Interviewer: The target is a PadR family transcriptional regulator, with this sequence: MTGSVTSFGGDAAMDDQLVELAILGILAERSEVYPPYLVSELRRRAPMLRVELVGPVLERLWRERRVARLWHRYLLPDRVPTVRARWLSMIEHSRTSRAAREAAGAAYDDGQALLQTWDGWRIGAVDA

The starting minibinder is: MKELTGSIALLLAYFSPDAILDKEGGEIIIYLDKKRSVKLHGGKFYDQNGKEITAKTFLERLKAYAEKNSAALLAIVENLMA

Designer: Every structure and binding outcome here is a computed prediction, not a measurement.

Interviewer: In the first round, how does Lys23→Tyr in the binder affect binding strength?

Designer: Predicted strength falls sharply. Lys23 sits in a loop with no steady target contact, and the variant has no reliable bound pose. The contacts don't explain this loss.

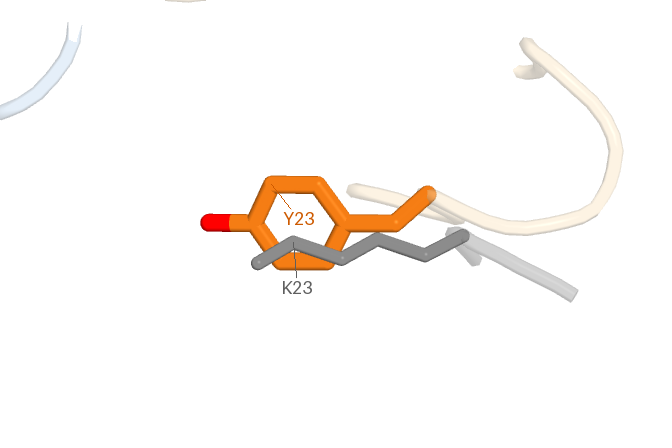
Lys23→Tyr is overlaid on the earlier pose, old side chain gray and new one orange, with no target residue (blue in these close-ups) near enough to draw. Throughout, dashed lines are the polar contacts of just the one model drawn; only those that persist from model to model count as bonds in the text.

Interviewer: Does Thr5→Trp gain or lose affinity relative to the starting design?

Designer: It loses a great deal of predicted affinity. Thr5, in a loop, rests against the target's Met14, and with tryptophan the binder cannot be placed confidently. The large indole may not fit where threonine does.

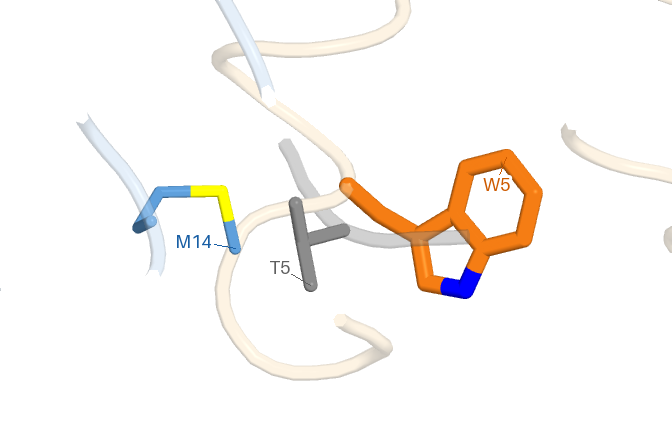
Thr5→Trp is overlaid on the earlier pose beside target Met14.

Interviewer: Could Leu80→Gln give the binder a tighter hold?

Designer: No, a far looser hold is predicted. Leu80, on helix 3, lies against target Leu21, while the variant finds no convincing pose. A polar amide is probably a poor substitute in a contact between two leucines.

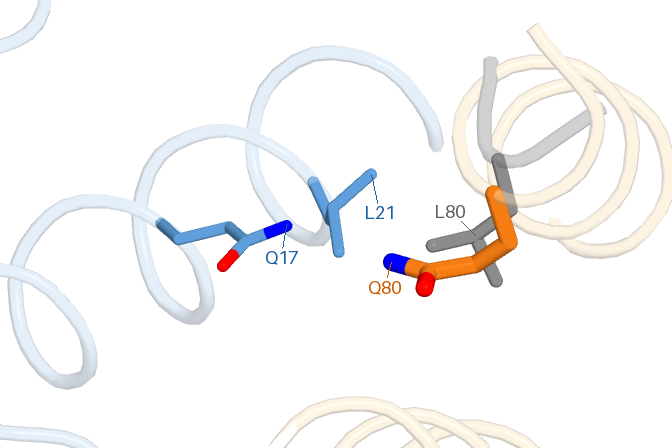
Leu80→Gln is overlaid on the earlier pose with target Gln17 and Leu21.

Interviewer: Is the effect of Tyr14→Ile on affinity positive, negative or null?

Designer: Strongly negative in the prediction. Tyr14, on helix 1, covers Ala46, Pro47 and Met48 in a target loop. Isoleucine leaves the docking uncertain, perhaps because a short, branched side chain cannot span the surface that the ring does.

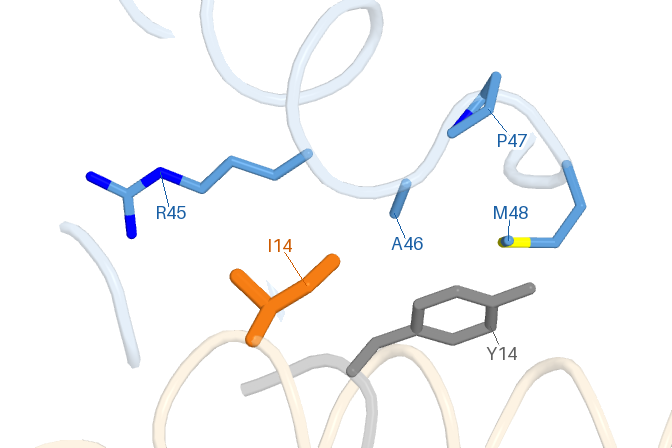
Tyr14→Ile is shown with target Arg45, Ala46, Pro47 and Met48.

Interviewer: Up, down or flat: where does Lys2→Met + Asn79→Leu take binding?

Designer: Far down, as modelled. The binder's loop residue Lys2 lies near the like-charged target Arg66, and Asn79 on helix 3 only grazes target Leu21, Leu24 and Arg66. Removing a repulsion sounds helpful, yet no dependable pose emerges, and neither replacement can be blamed separately.

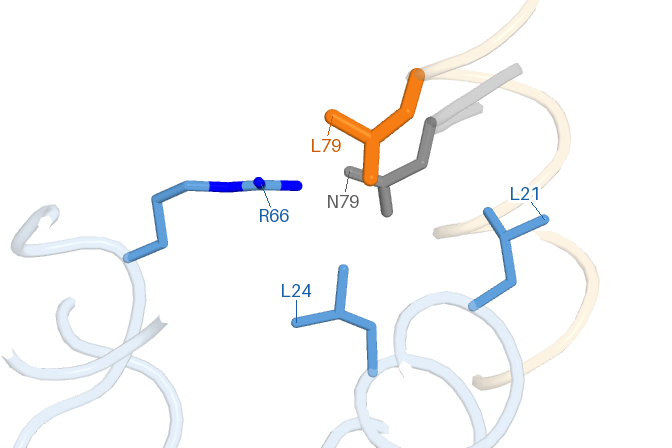
Asn79→Leu is overlaid on the earlier pose with target Leu21, Leu24 and Arg66.

Interviewer: What does Ser7→Leu + Tyr14→Ile do to binding?

Designer: It severely impairs predicted binding. Ser7, on helix 1, nestles against target Met14 and Leu18, and Tyr14 covers the target loop around Pro47. The variant has no clear placement. Since Tyr14→Ile is already very damaging alone, this says little about leucine at position 7.

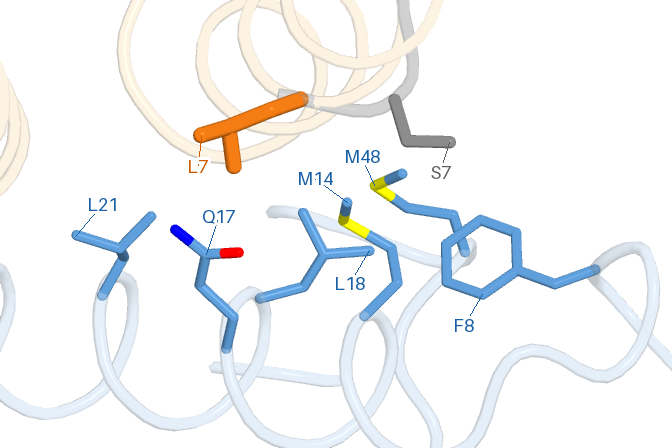
Ser7→Leu is overlaid on the earlier pose among target residues including Met14, Gln17 and Leu18.

Interviewer: What is the impact of Leu4→Val + Gly25→Lys on binding strength?

Designer: Predicted strength increases, and this variant becomes the current lead. Both binder positions are in loops, with no lasting target contact before or after. The effect might come through loop shape or overall charge, but the contacts don't explain it, and neither replacement can take the credit alone.

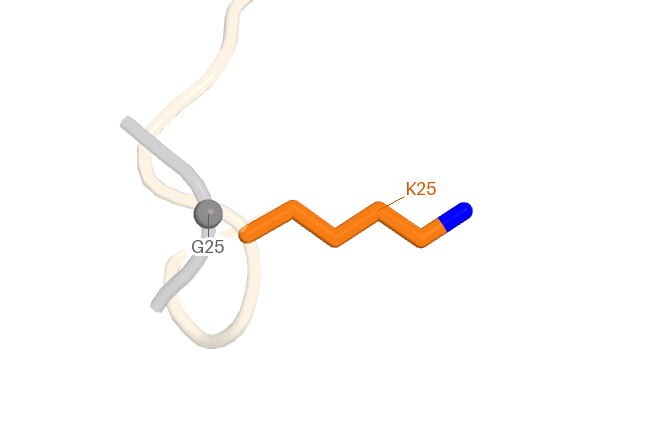
The binder's Gly25→Lys is shown, with no target residue close enough to draw.

Interviewer: Against that new lead, does Ile76→His gain or lose affinity?

Designer: It loses heavily in the prediction. Ile76, on helix 3, presses against target Leu21, and histidine yields no trustworthy pose. This hydrophobic spot probably suits an aliphatic side chain better than a polar ring.

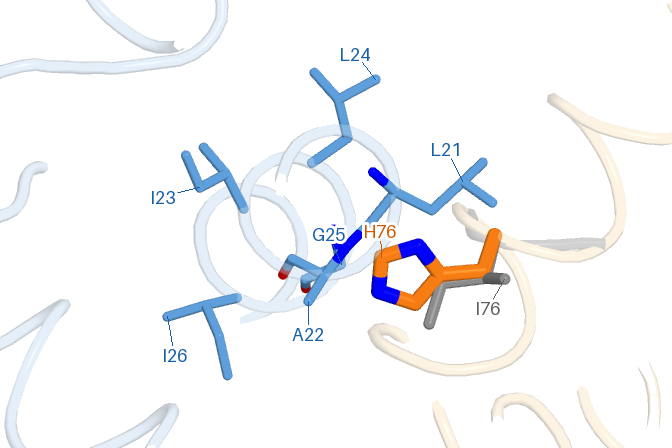
Ile76→His is overlaid on the earlier pose beside target residues Leu21 through Ile26.

Interviewer: Could Leu21→Pro + Lys23→Tyr in the binder tighten its hold?

Designer: No, the modelled hold is much looser, with no settled pose. Neither the binder's Leu21, on strand 1, nor its Lys23 touches the target consistently. Proline could disrupt the strand, but Lys23→Tyr alone does great harm in the starting design, so proline need not be the cause.

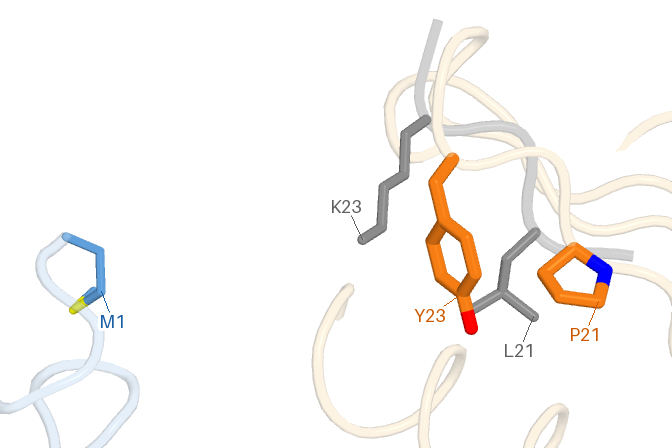
The binder's Leu21→Pro + Lys23→Tyr is shown with target Met1.

Interviewer: Is Asn79→Trp positive, negative or null for affinity?

Designer: Negative, by a large predicted margin. In the current lead, Asn79 forms a hydrogen bond to target Arg66, whereas the variant cannot be positioned reliably. Tryptophan has no side-chain oxygen to accept that bond, and its bulk may also crowd the site.

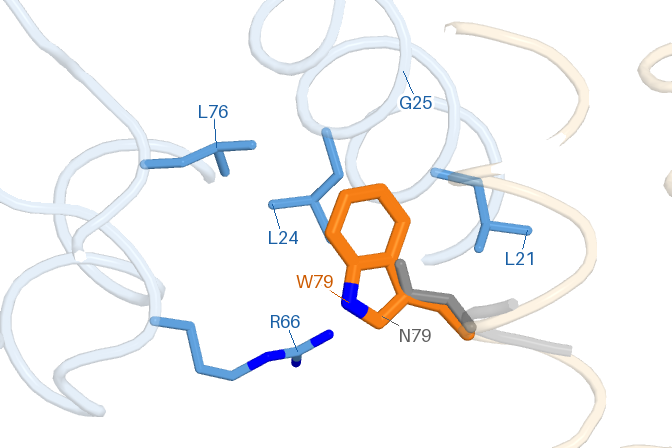
Asn79→Trp is shown with target residues including Leu21, Leu24 and Arg66.

Interviewer: Does binding go up, go down or stay flat with Ser7→Leu + Tyr14→Trp?

Designer: Predicted binding goes steeply down. Ser7 fits against target Met14 and Leu18, and Tyr14 against target Ala46, Pro47 and Met48. Enlarging both leaves no credible pose. Helix 1 may become too crowded to seat, though either replacement could be responsible.

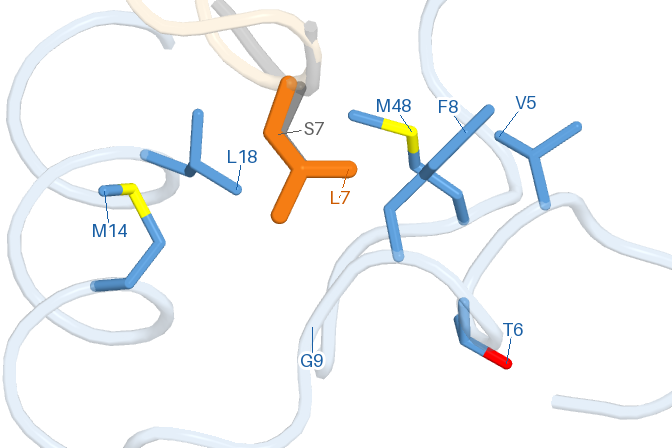
Ser7→Leu is shown with target residues including Phe8, Met14, Leu18 and Met48.

Interviewer: Explain what Leu11→Ser does to binding.

Designer: It greatly impairs modelled binding. Leu11 reaches from helix 1 into a hydrophobic cluster formed by target Leu18, Leu21 and Leu49. With serine the bound arrangement is uncertain, plausibly because a small polar side chain leaves that space unfilled.

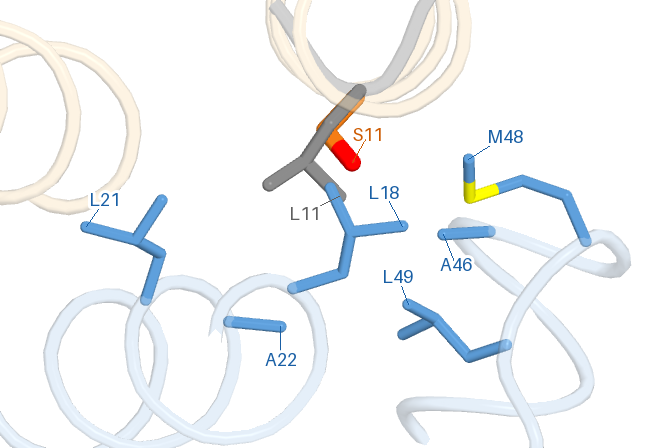
Leu11→Ser is overlaid on the earlier pose among target residues including Leu18, Leu21 and Leu49.

Interviewer: How does binding strength respond to Leu40→Val?

Designer: It is predicted to increase, so Val40 joins Val4 and Lys25 in the current lead. Position 40 is on strand 3, and neither side chain makes steady contact with the target. Valine's preference for strands may support the binder's fold, but that is an inference the contacts cannot confirm.

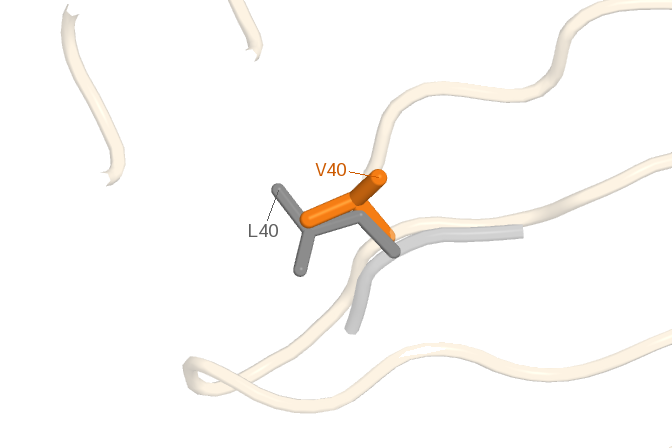
Leu40→Val is shown, with no target residue near enough to draw.

Interviewer: Does Phe15→Trp + Ile76→Arg lose or gain affinity against the current lead?

Designer: It is predicted to lose a lot. Phe15, on helix 1, meets target Ala22, Ile26 and Arg45, while Ile76 lies on target Leu21 and Gly25. The variant has no well-defined pose. Tryptophan may be too large, or arginine may bring charge into a nonpolar contact; this round cannot separate the two.

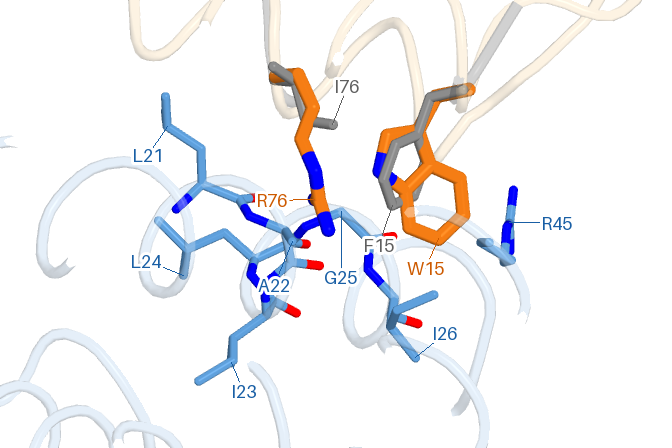
Phe15→Trp + Ile76→Arg is overlaid on the earlier pose with target Leu21 through Ile26 and Arg45.

Interviewer: Could Val38→Ile give a tighter hold?

Designer: Yes, a tighter hold is predicted, and Ile38 is carried into the current lead. This position is also on strand 3, without persistent target contact as either residue. Isoleucine keeps the branching that suits strands and adds a carbon, which might improve packing within the binder. The contacts themselves offer no explanation.

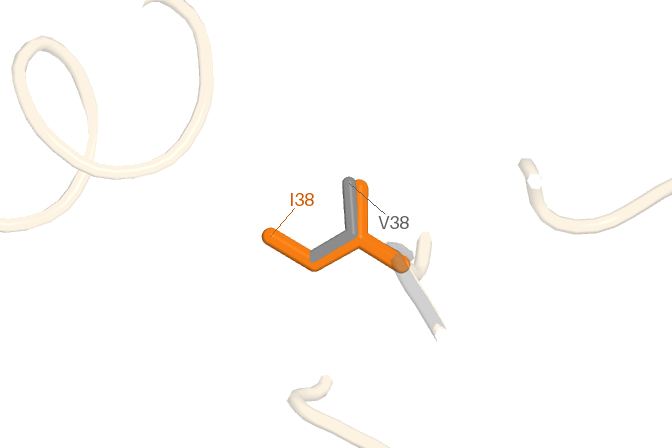
Val38→Ile is shown, with no target residue within drawing range.

Interviewer: Is the effect of Thr5→Val positive, negative or null?

Designer: Strongly negative for computed affinity. Thr5 leans on target Met14, and valine gives no reliable pose despite its similar size. Since tryptophan also fares badly here, bulk alone is an unlikely explanation. Both remove threonine's hydroxyl, which may help shape the binder just before helix 1.

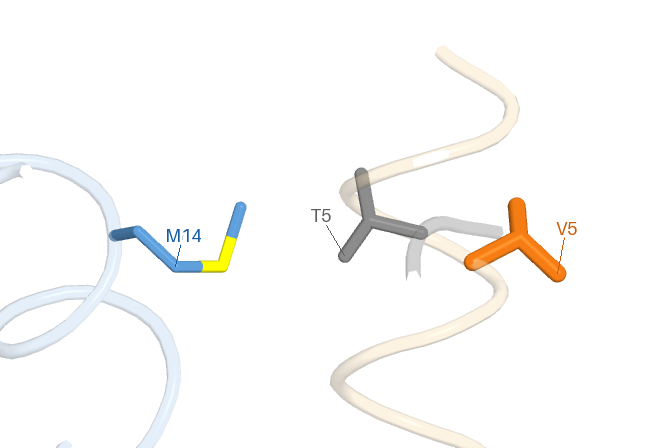
Thr5→Val is overlaid on the earlier pose beside target Met14.

Interviewer: Up, down or flat for Phe15→Thr?

Designer: Far down, in the prediction. The Phe15 ring sits against target Ala22, Ile26 and Arg45, and the threonine variant cannot be docked with confidence. A short, polar side chain probably cannot bridge those residues.

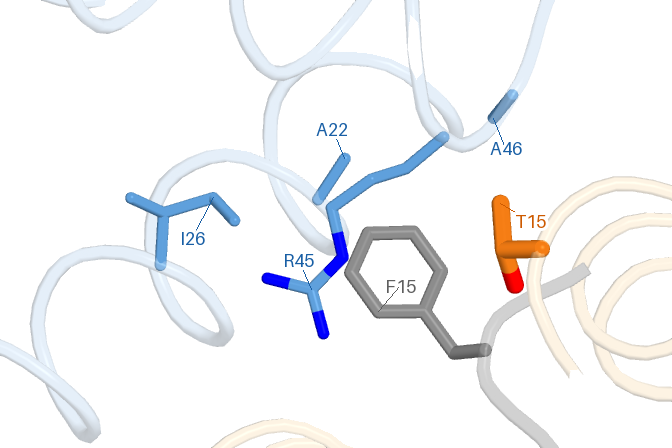
Phe15→Thr is overlaid on the earlier pose with target Ala22, Ile26, Arg45 and Ala46.

Interviewer: What does Leu10→Val do to binding?

Designer: It leaves predicted binding about the same. Leu10, on helix 1, touches target Met48, and valine keeps that contact, so a smaller hydrophobic side chain seems sufficient. The current lead retains leucine.

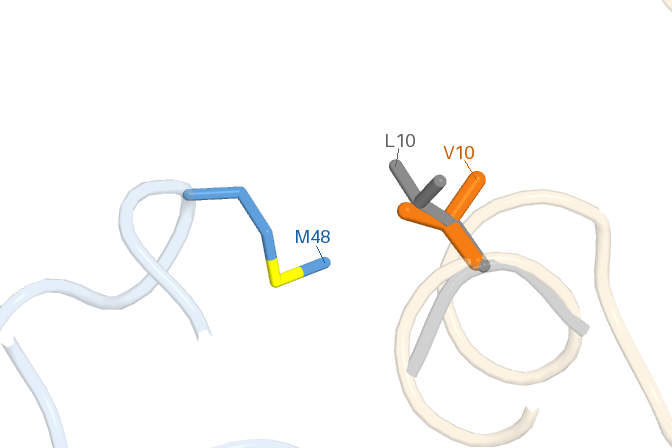
Leu10→Val is shown beside target Met48.

Interviewer: Which design comes out best overall?

Designer: The one carrying Leu4→Val + Gly25→Lys + Val38→Ile + Leu40→Val. Its predicted binding is far better than the starting design's, and its interface is modelled with confidence. Its sequence is: MKEVTGSIALLLAYFSPDAILDKEKGEIIIYLDKKRSIKVHGGKFYDQNGKEITAKTFLERLKAYAEKNSAALLAIVENLMA

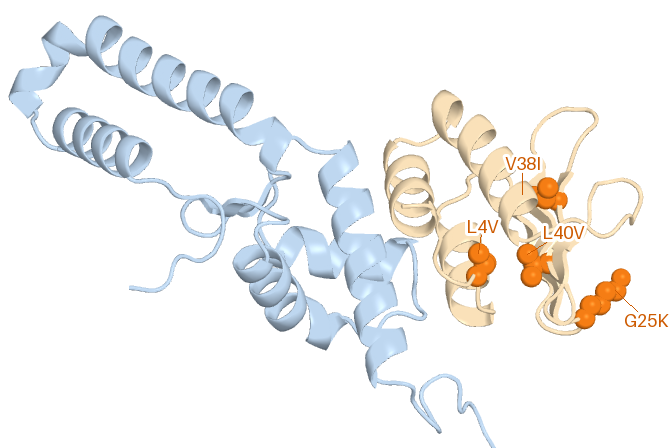
The whole final complex is shown with the target pale blue, the binder pale orange and the side chains that differ from the start as orange spheres.

Interviewer: What does this target want from a binder?

Designer: The predictions favor a largely hydrophobic face built from helices 1 and 3. On helix 1, that means Leu11 in the target's leucine cluster, the Tyr14 ring across target Arg45 through Met48, and the Phe15 ring against target Ala22, Ile26 and Arg45. The binder's Thr5, Ser7 and Ile8 gather around target Met14, with threonine preferred at position 5 over valine or tryptophan. Position 10 accepts leucine or valine.

On helix 3, they favor aliphatic Ile76 and Leu80 against target Leu21, and asparagine over tryptophan at position 79. The binder's Ala71 and Ala72 also meet target Glu29, though no round varies them.

The predictions argue against polar side chains at positions 11, 76 and 80, against losing the rings at 14 and 15, and against tyrosine at 23. Every variant that adds tryptophan to the interface also fares badly, although some carry another replacement. All the predicted gains come from positions without steady target contact, so the favored approach is to preserve the binding face and refine the loops and strand that may support it.